Target, bacterial large ribosomal subunit protein uL24: MLGFSLNVKKNDQVAVITGKDKGKQGKVLRILRAKGKVIIEGVNQKKKHSRPTGKNPQGGIIEIDAPIHISNVMVICPNCSKLTRIGKKFLGNGKKVRICKKCQEVIEK

Starting antibody Fv: VH: QVQLVQSGAEVKKPGASVKVSCKASGYTSEVRVFHWVRQAPGQGLEWMGRIIFQLDATKYAPRLQDRVTMTRDTSTSTVYMELSSLRSEDTAVYYCARSYASIPDGDYVWGQGTTVTVSS VL: DVVMTQSPLSLPVTLGQPASISCKSSQSIDPNDPLNILNWFQQRPGQSPRRLIYKISNRASGVPDRFSGSGSGTDFTLKISRVEAEDVGVYYCMQEYVSIGTFGQGTRLEIK

Predicted complex (target, then binder):
Amino acid sequence: MLGFSLNVKKNDQVAVITGKDKGKQGKVLRILRAKGKVIIEGVNQKKKHSRPTGKNPQGGIIEIDAPIHISNVMVICPNCSKLTRIGKKFLGNGKKVRICKKCQEVIEK
Amino acid sequence: QVQLVQSGAEVKKPGASVKVSCKASGYTSEVRVFHWVRQAPGQGLEWMGRIIFQLDATKYAPRLQDRVTMTRDTSTSTVYMELSSLRSEDTAVYYCARSYASIPDGDYVWGQGTTVTVSS
Amino acid sequence: DVVMTQSPLSLPVTLGQPASISCKSSQSIDPNDPLNILNWFQQRPGQSPRRLIYKISNRASGVPDRFSGSGSGTDFTLKISRVEAEDVGVYYCMQEYVSIGTFGQGTRLEIK
């Protein structure tokens, strides 16, 4: 079993780099740590029948954003604007932060 | 075809501020990088900064960093550049331009320009 | 701080003849480095700029094949194999380094 280092966080902008959704981009909505998966706005959409409810009184067929494996995405770096893998780095005070593996700048929110 | 439409010409006095808008037409899921570039009369192009639209992430030219602010409105696909403490040297045509963050590099398109005149 | 230096600043050319514009960067540009990109822009009189060349030698969409870019290290060149009347304007090299842009001074191309 591989240990997954989930370097991607909620609200990161990411692009899908492989599979049927290759080339699609979107914001990370949720991270499923146990499975190493993420839910990305507008990616891996699946149709689901929804019964009428108070919040959705019309019901019908809706689309949901299904999880995809984190290995299928890359983050867009806010510092260099490029697609990148994310690394980890320890600061002088011992705090661990994310870094852009292309420009080596810290990615903190 | 994507088009960038900028706000109209402005005349300002020294010490005032100006806010120029740039509206992108057309839908895209691509992450957009909007640049602001100005050109004083008879002079070359000067890069002012950029905003990564989806990330609301900015970088500014060091010479302008304390006077420029770039913002965006996701609902209207519009970016804004505000320059404060205007001086006569800020008289220029201000352009927005859009590139993509994705790989490979995509189109690079320019707005029509906005003339800002600062006179006392 | 990156400095981009163009030469010549003024370039009169006879119609149909070749033209060559030089751009020197204060920092070396590796063609395989995605963080350090060399572009060329054209600005016709009274118009907004348009991109001609990206990543040193790649023509942008819709740019005629008489335009070509080349170079390595700190020295880069834009060539026009046969100048046409519509090529009158100012040409800029621009380095994009870690998402920060820097323009050269521009080269004004004129027909003699």

The site on the target combines strand residues Gln13, Gly23, Gln25 and Gly26, a stretch from Ile76 to Leu83 that includes the Pro78-Asn79-Cys80 loop, and loop residues Lys102 and Cys103. Antibody residues are marked VH or VL, and numbering is sequential along each chain. All structures and outcomes here are computed predictions, with no experimental check.

## Step 1: VL position 99

Q: What does VL p.Ser99Thr, in CDR-L3, do to the starting design?

A: Predicted binding is greatly reduced. The serine rests against target Cys80, whereas the threonine variant cannot be placed reliably. The extra methyl group may crowd the target loop.

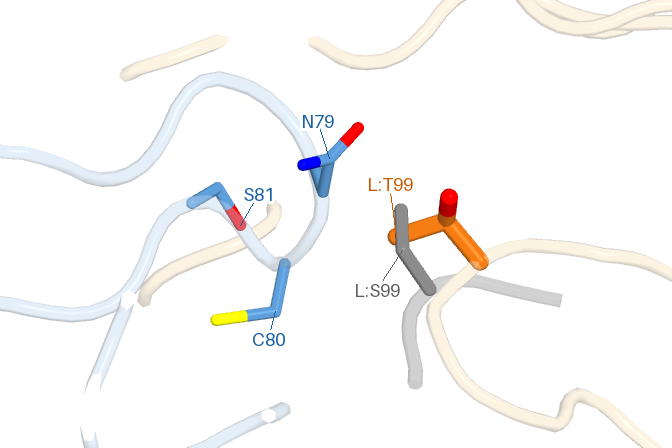
VL p.Ser99Thr is shown with the old side chain in gray, the new one in orange, and target Asn79, Cys80 and Ser81 in blue. Here and below, any dashes link polar atoms that lie close in one sampled model; a bond that most other predictions lack is treated as absent in the text.

## Step 2: VH position 59

Q: How does VH p.Lys59Leu, in CDR-H2, fare?

A: It ranks far below the start. The lysine lies against target Asn79 and hydrogen-bonds to its backbone. A leucine side chain cannot donate that bond, which may be why no dependable binding arrangement emerges.

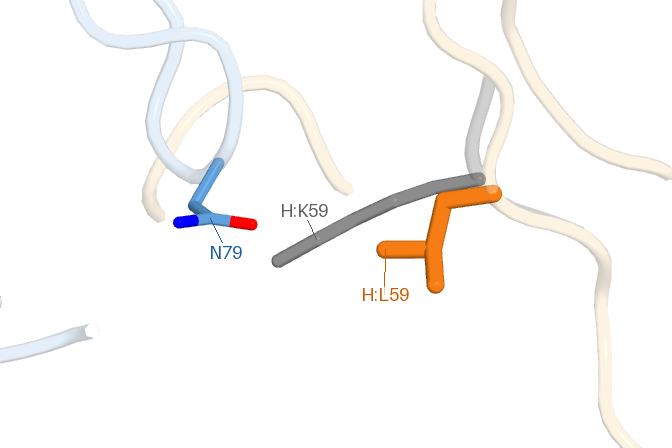
VH p.Lys59Leu is overlaid on the earlier pose beside target Asn79.

## Step 3: VL position 98

Q: What follows from VL p.Val98Ala, in CDR-L3?

A: It underperforms in silico, so the start remains the running best. Valine contacts target Cys80, and with alanine the antibody's placement is uncertain. Losing two methyl groups probably removes useful nonpolar contact.

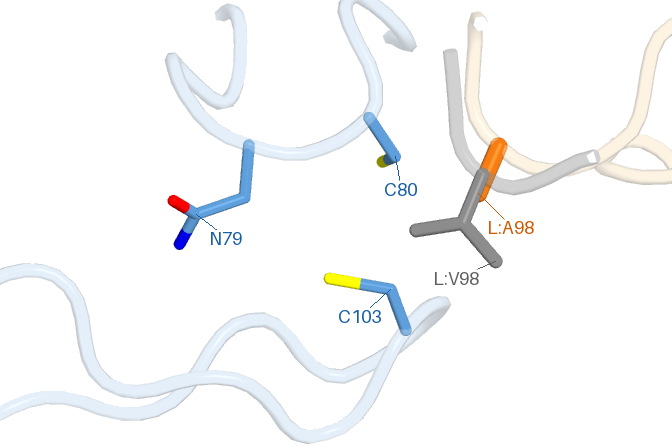
VL p.Val98Ala appears with target Asn79, Cys80 and Cys103.

## Step 4: VH position 102

Q: What is the effect of VH p.Ser102Gly, in CDR-H3?

A: Predicted binding is improved, and this becomes the running best. Serine only grazes target Gln25, while glycine forms a backbone-to-backbone hydrogen bond with target Ser81. Its neighbours also engage target Gln25, VH Ala101 through a backbone hydrogen bond and VH Ile103 through packing. Glycine's small size and flexibility plausibly let the loop settle against the strands.

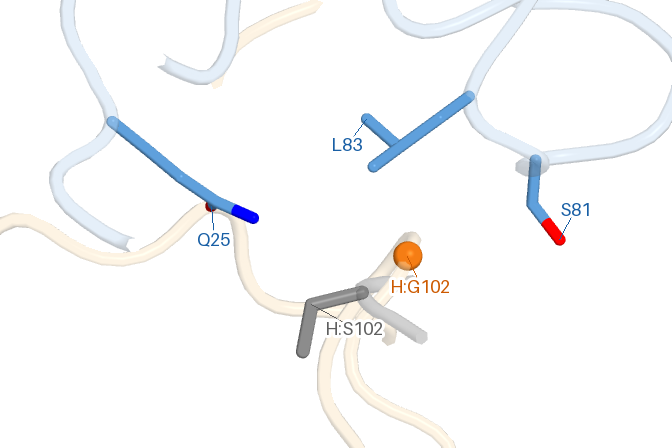
VH p.Ser102Gly is drawn with target Gln25, Ser81 and Leu83.

## Step 5: VH position 52

Q: How does VH p.Ile52Tyr, in CDR-H2, compare with the running best?

A: It is predicted to be very damaging and is dropped. Isoleucine fits against target Pro78 and Ser81, but tyrosine yields no trustworthy complex. Its ring may be too large for that space.

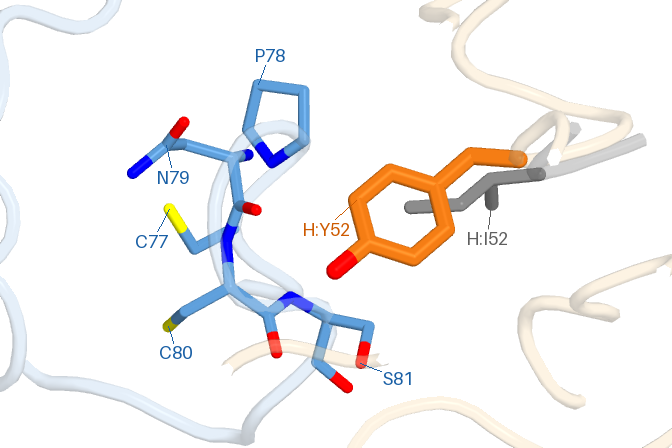
VH p.Ile52Tyr is overlaid on the earlier pose near target Cys77 through Ser81.

## Step 6: VL position 35

Q: What happens with VL p.Leu35Gly, in CDR-L1?

A: The variant ranks far lower, so leucine stays. That side chain spans target Cys80, Lys102 and Cys103, touching two loops at once. Glycine offers no such hydrophobic surface, a likely reason the binding mode becomes uncertain.

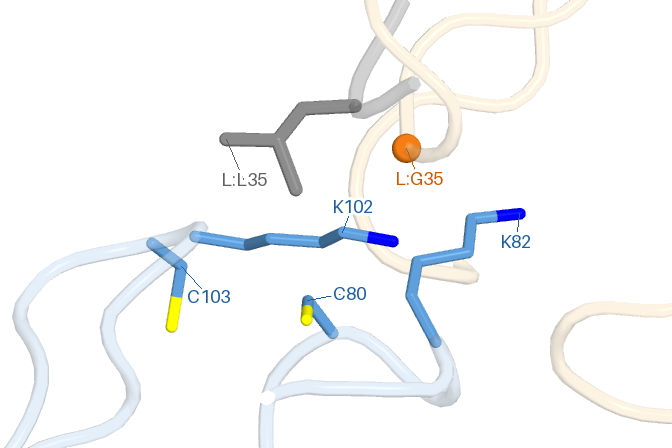
VL p.Leu35Gly is overlaid on the earlier pose with target Cys80, Lys82, Lys102 and Cys103.

## Step 7: VH position 59

Q: How does VH p.Lys59Leu behave now that VH Gly102 is present?

A: Again, predicted binding is sharply reduced, and lysine is kept. In the running best it makes a further hydrogen bond to target Asn79, alongside the backbone bond and packing. Leucine gives no reliable placement in either background, suggesting that these polar contacts matter.

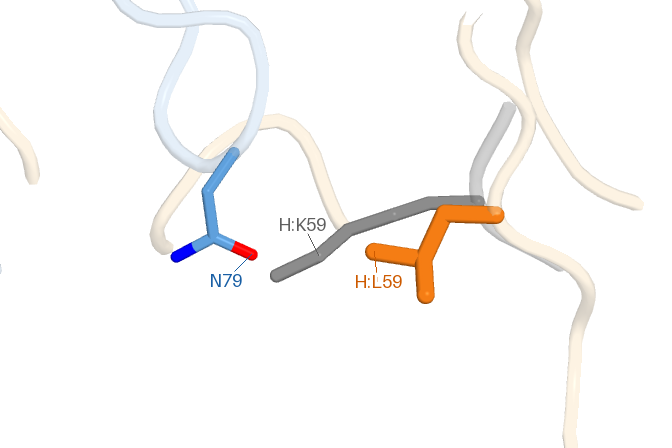
VH p.Lys59Leu is superimposed on the earlier pose next to target Asn79.

## Step 8: VH position 55

Q: Where does VH p.Leu55Met, in CDR-H2, rank?

A: It ranks higher and is carried forward. Leucine touches target Gln13 and Pro78. Methionine keeps both and adds target Ile76, which leucine reaches in the starting design but no longer at this stage. A longer, unbranched side chain seems to cover this patch more fully.

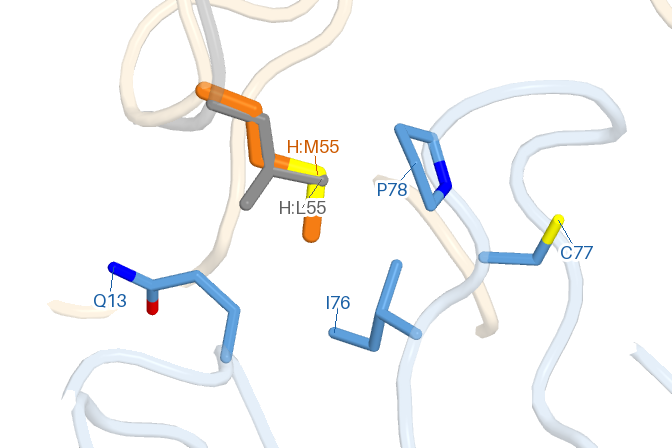
VH p.Leu55Met appears with target Gln13, Ile76, Cys77 and Pro78.

## Step 9: VH position 101

Q: What comes of VH p.Ala101Ile, in CDR-H3?

A: It is expected to reduce affinity greatly and is set aside. Alanine sits against target Ser81 and makes a backbone hydrogen bond to target Gln25. With isoleucine the complex is poorly defined, perhaps because its branched bulk prevents so close an approach.

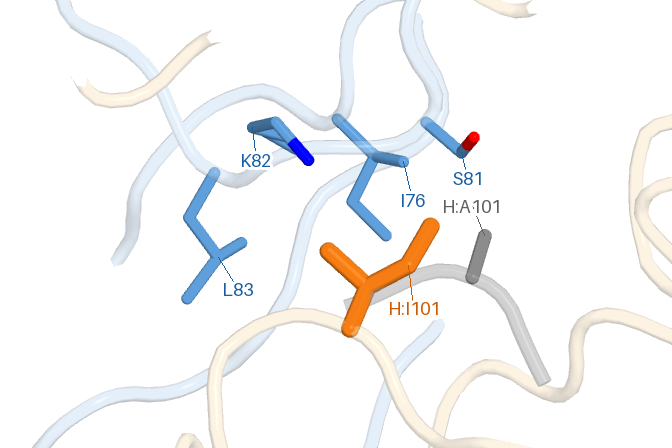
VH p.Ala101Ile is shown with target Ile76, Ser81, Lys82 and Leu83.

## Step 10: VH position 55

Q: How does the design respond to VH p.Met55Gly?

A: It underperforms by a wide margin in silico, so methionine remains. Glycine has no side chain to cover target Gln13, Ile76 and Pro78, and the variant finds no convincing orientation. Filling this patch appears important.

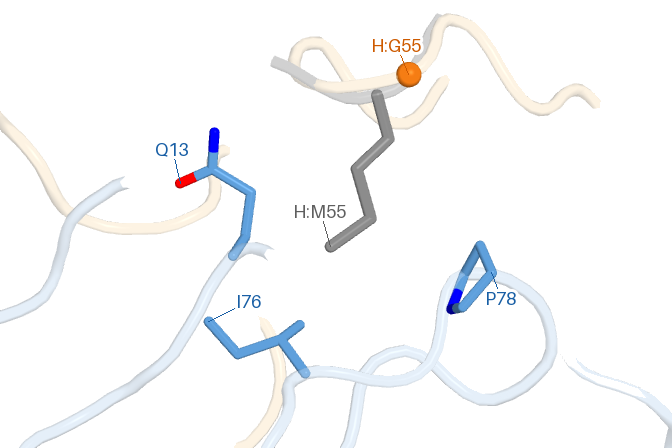
VH p.Met55Gly is overlaid on the earlier pose with target Gln13, Ile76 and Pro78.

## Step 11: VL position 99

Q: What does VL p.Ser99Gly do?

A: The change is predicted to be highly damaging and is not kept. Where serine presses against target Cys80, glycine merely brushes that residue and target Asn79. VH Lys59 also loses a hydrogen bond to target Asn79, and VL Val98 loses contact with target Cys80. Taken with the threonine result, this suggests a narrow size preference that serine meets.

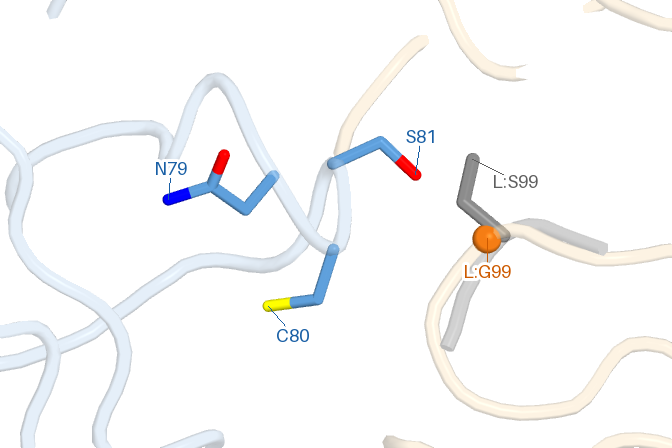
VL p.Ser99Gly is drawn beside target Asn79, Cys80 and Ser81.

## Step 12: VH position 102

Q: What is the outcome of VH p.Gly102Asn?

A: It ranks far lower, and glycine stays. Asparagine contacts target Lys82 and Leu83 but gives up the backbone bond to target Ser81. The VH Ala101 hydrogen bond and VH Ile103 packing with target Gln25 disappear too. As with serine, a side chain here seems to hinder the loop's close fit.

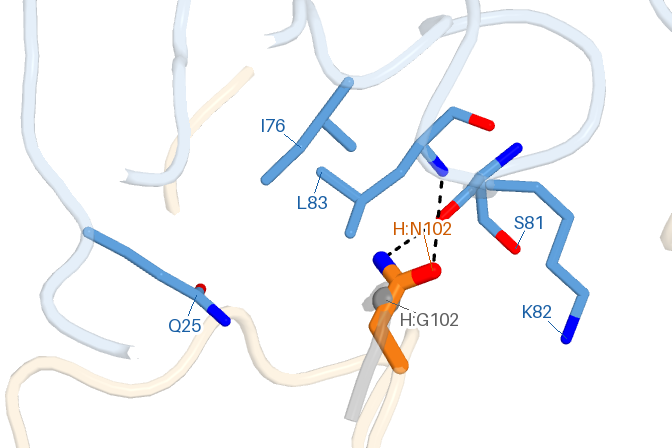
VH p.Gly102Asn appears with target Gln25, Ser81, Lys82 and Leu83.

## Step 13: VH position 30

Q: How does VH p.Glu30Leu, in CDR-H1, perform?

A: It outperforms the running best in silico and replaces it. Glutamate hydrogen-bonds to target Gln25 in the starting design but by now hardly reaches it. Leucine lies against that glutamine, although VH Ile103 stops doing so. Nonpolar contact may be worth more here than a poorly engaged charge.

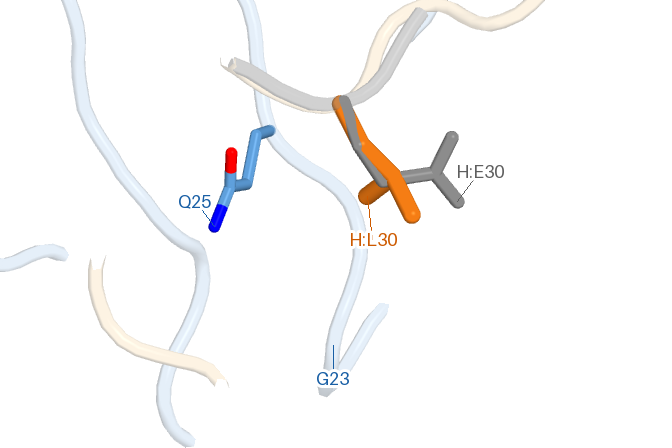
VH p.Glu30Leu is shown near target Gly23 and Gln25.

## Step 14: VH position 29

Q: What results from VH p.Ser29Gln, in CDR-H1?

A: Predicted binding is essentially unchanged, and serine is retained. Serine hydrogen-bonds to the backbone of target Gln25, while the longer glutamine bonds to that of target Glu41. One bond apparently compensates for the other.

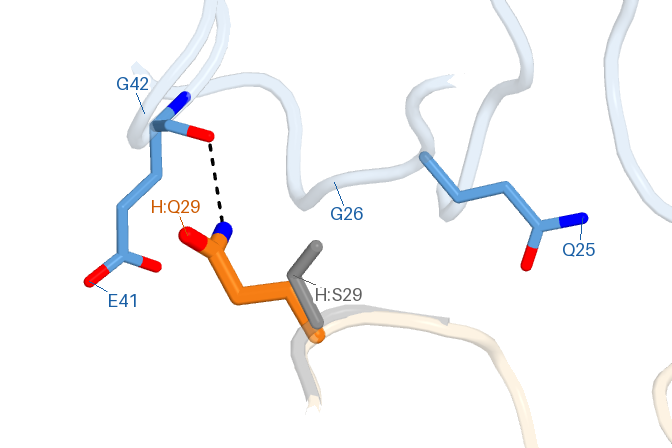
VH p.Ser29Gln is drawn with target Gln25, Gly26, Glu41 and Gly42.

## Step 15: VH position 55

Q: How does VH p.Met55Tyr compare?

A: It is predicted to be tolerated, ranking about level, so methionine stays. Tyrosine covers the same target Gln13, Ile76 and Pro78 and adds hydrogen bonds to the backbones of the first two. Meanwhile VL Val98 loses contact with target Cys80, which may offset any gain.

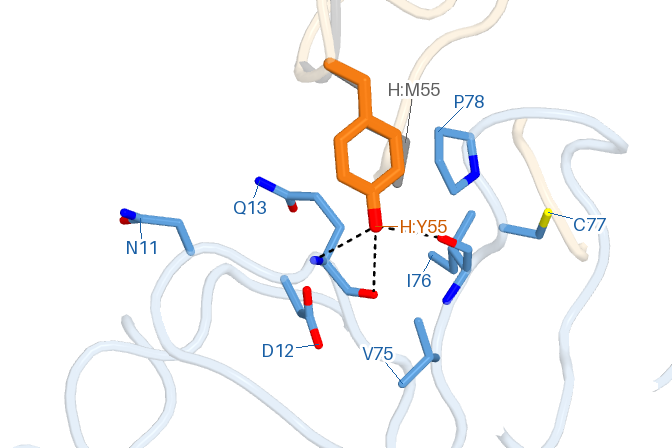
VH p.Met55Tyr appears with target residues including Gln13, Ile76 and Pro78.

## The overall best design

The best design carries VH p.Ser102Gly, VH p.Leu55Met and VH p.Glu30Leu: VH: QVQLVQSGAEVKKPGASVKVSCKASGYTSLVRVFHWVRQAPGQGLEWMGRIIFQMDATKYAPRLQDRVTMTRDTSTSTVYMELSSLRSEDTAVYYCARSYAGIPDGDYVWGQGTTVTVSS VL: DVVMTQSPLSLPVTLGQPASISCKSSQSIDPNDPLNILNWFQQRPGQSPRRLIYKISNRASGVPDRFSGSGSGTDFTLKISRVEAEDVGVYYCMQEYVSIGTFGQGTRLEIK

It ranks far higher than the start, and its interface is predicted with confidence. That interface includes a salt bridge between VL Glu96 and target Lys82, which cannot be assigned to any single change.

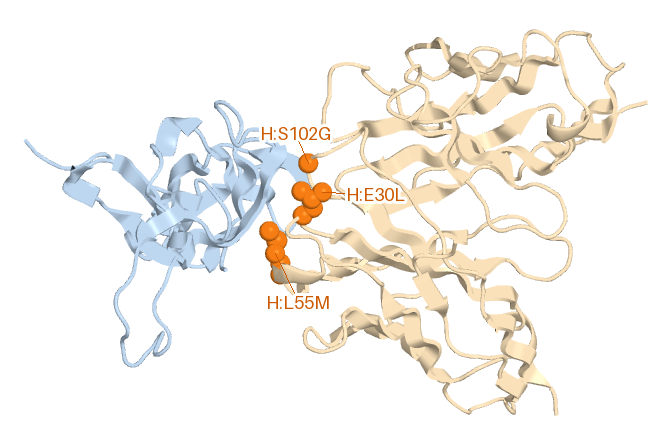
The whole complex shows the target in pale blue and the antibody in pale orange, with side chains that differ from the start as orange spheres.

## What this target wants

The predictions favor a binder that closely surrounds target Pro78 through Ser81. VH Arg50 and Lys59 supply hydrogen-bond donors, VH Ile52 and Ala57 give compact nonpolar contact with target Pro78, and VL Leu35, Val98 and Ser99 enclose target Cys80.

Over target Gln13, Ile76 and Pro78, they favor a side chain with reach at VH position 55, either methionine or tyrosine. Around target Gln25, they favor nonpolar VH Leu30 and Val31, with serine or glutamine accepted at nearby VH position 29. Small residues at VH positions 101 and 102 appear to let the CDR-H3 backbone bond to target Gln25 and Ser81.

The predictions argue against added bulk at VH positions 52, 101 and 102, leucine in place of VH Lys59, and either threonine or glycine in place of VL Ser99. They also disfavor cutting back the packing side chains at VH position 55 and VL positions 35 and 98.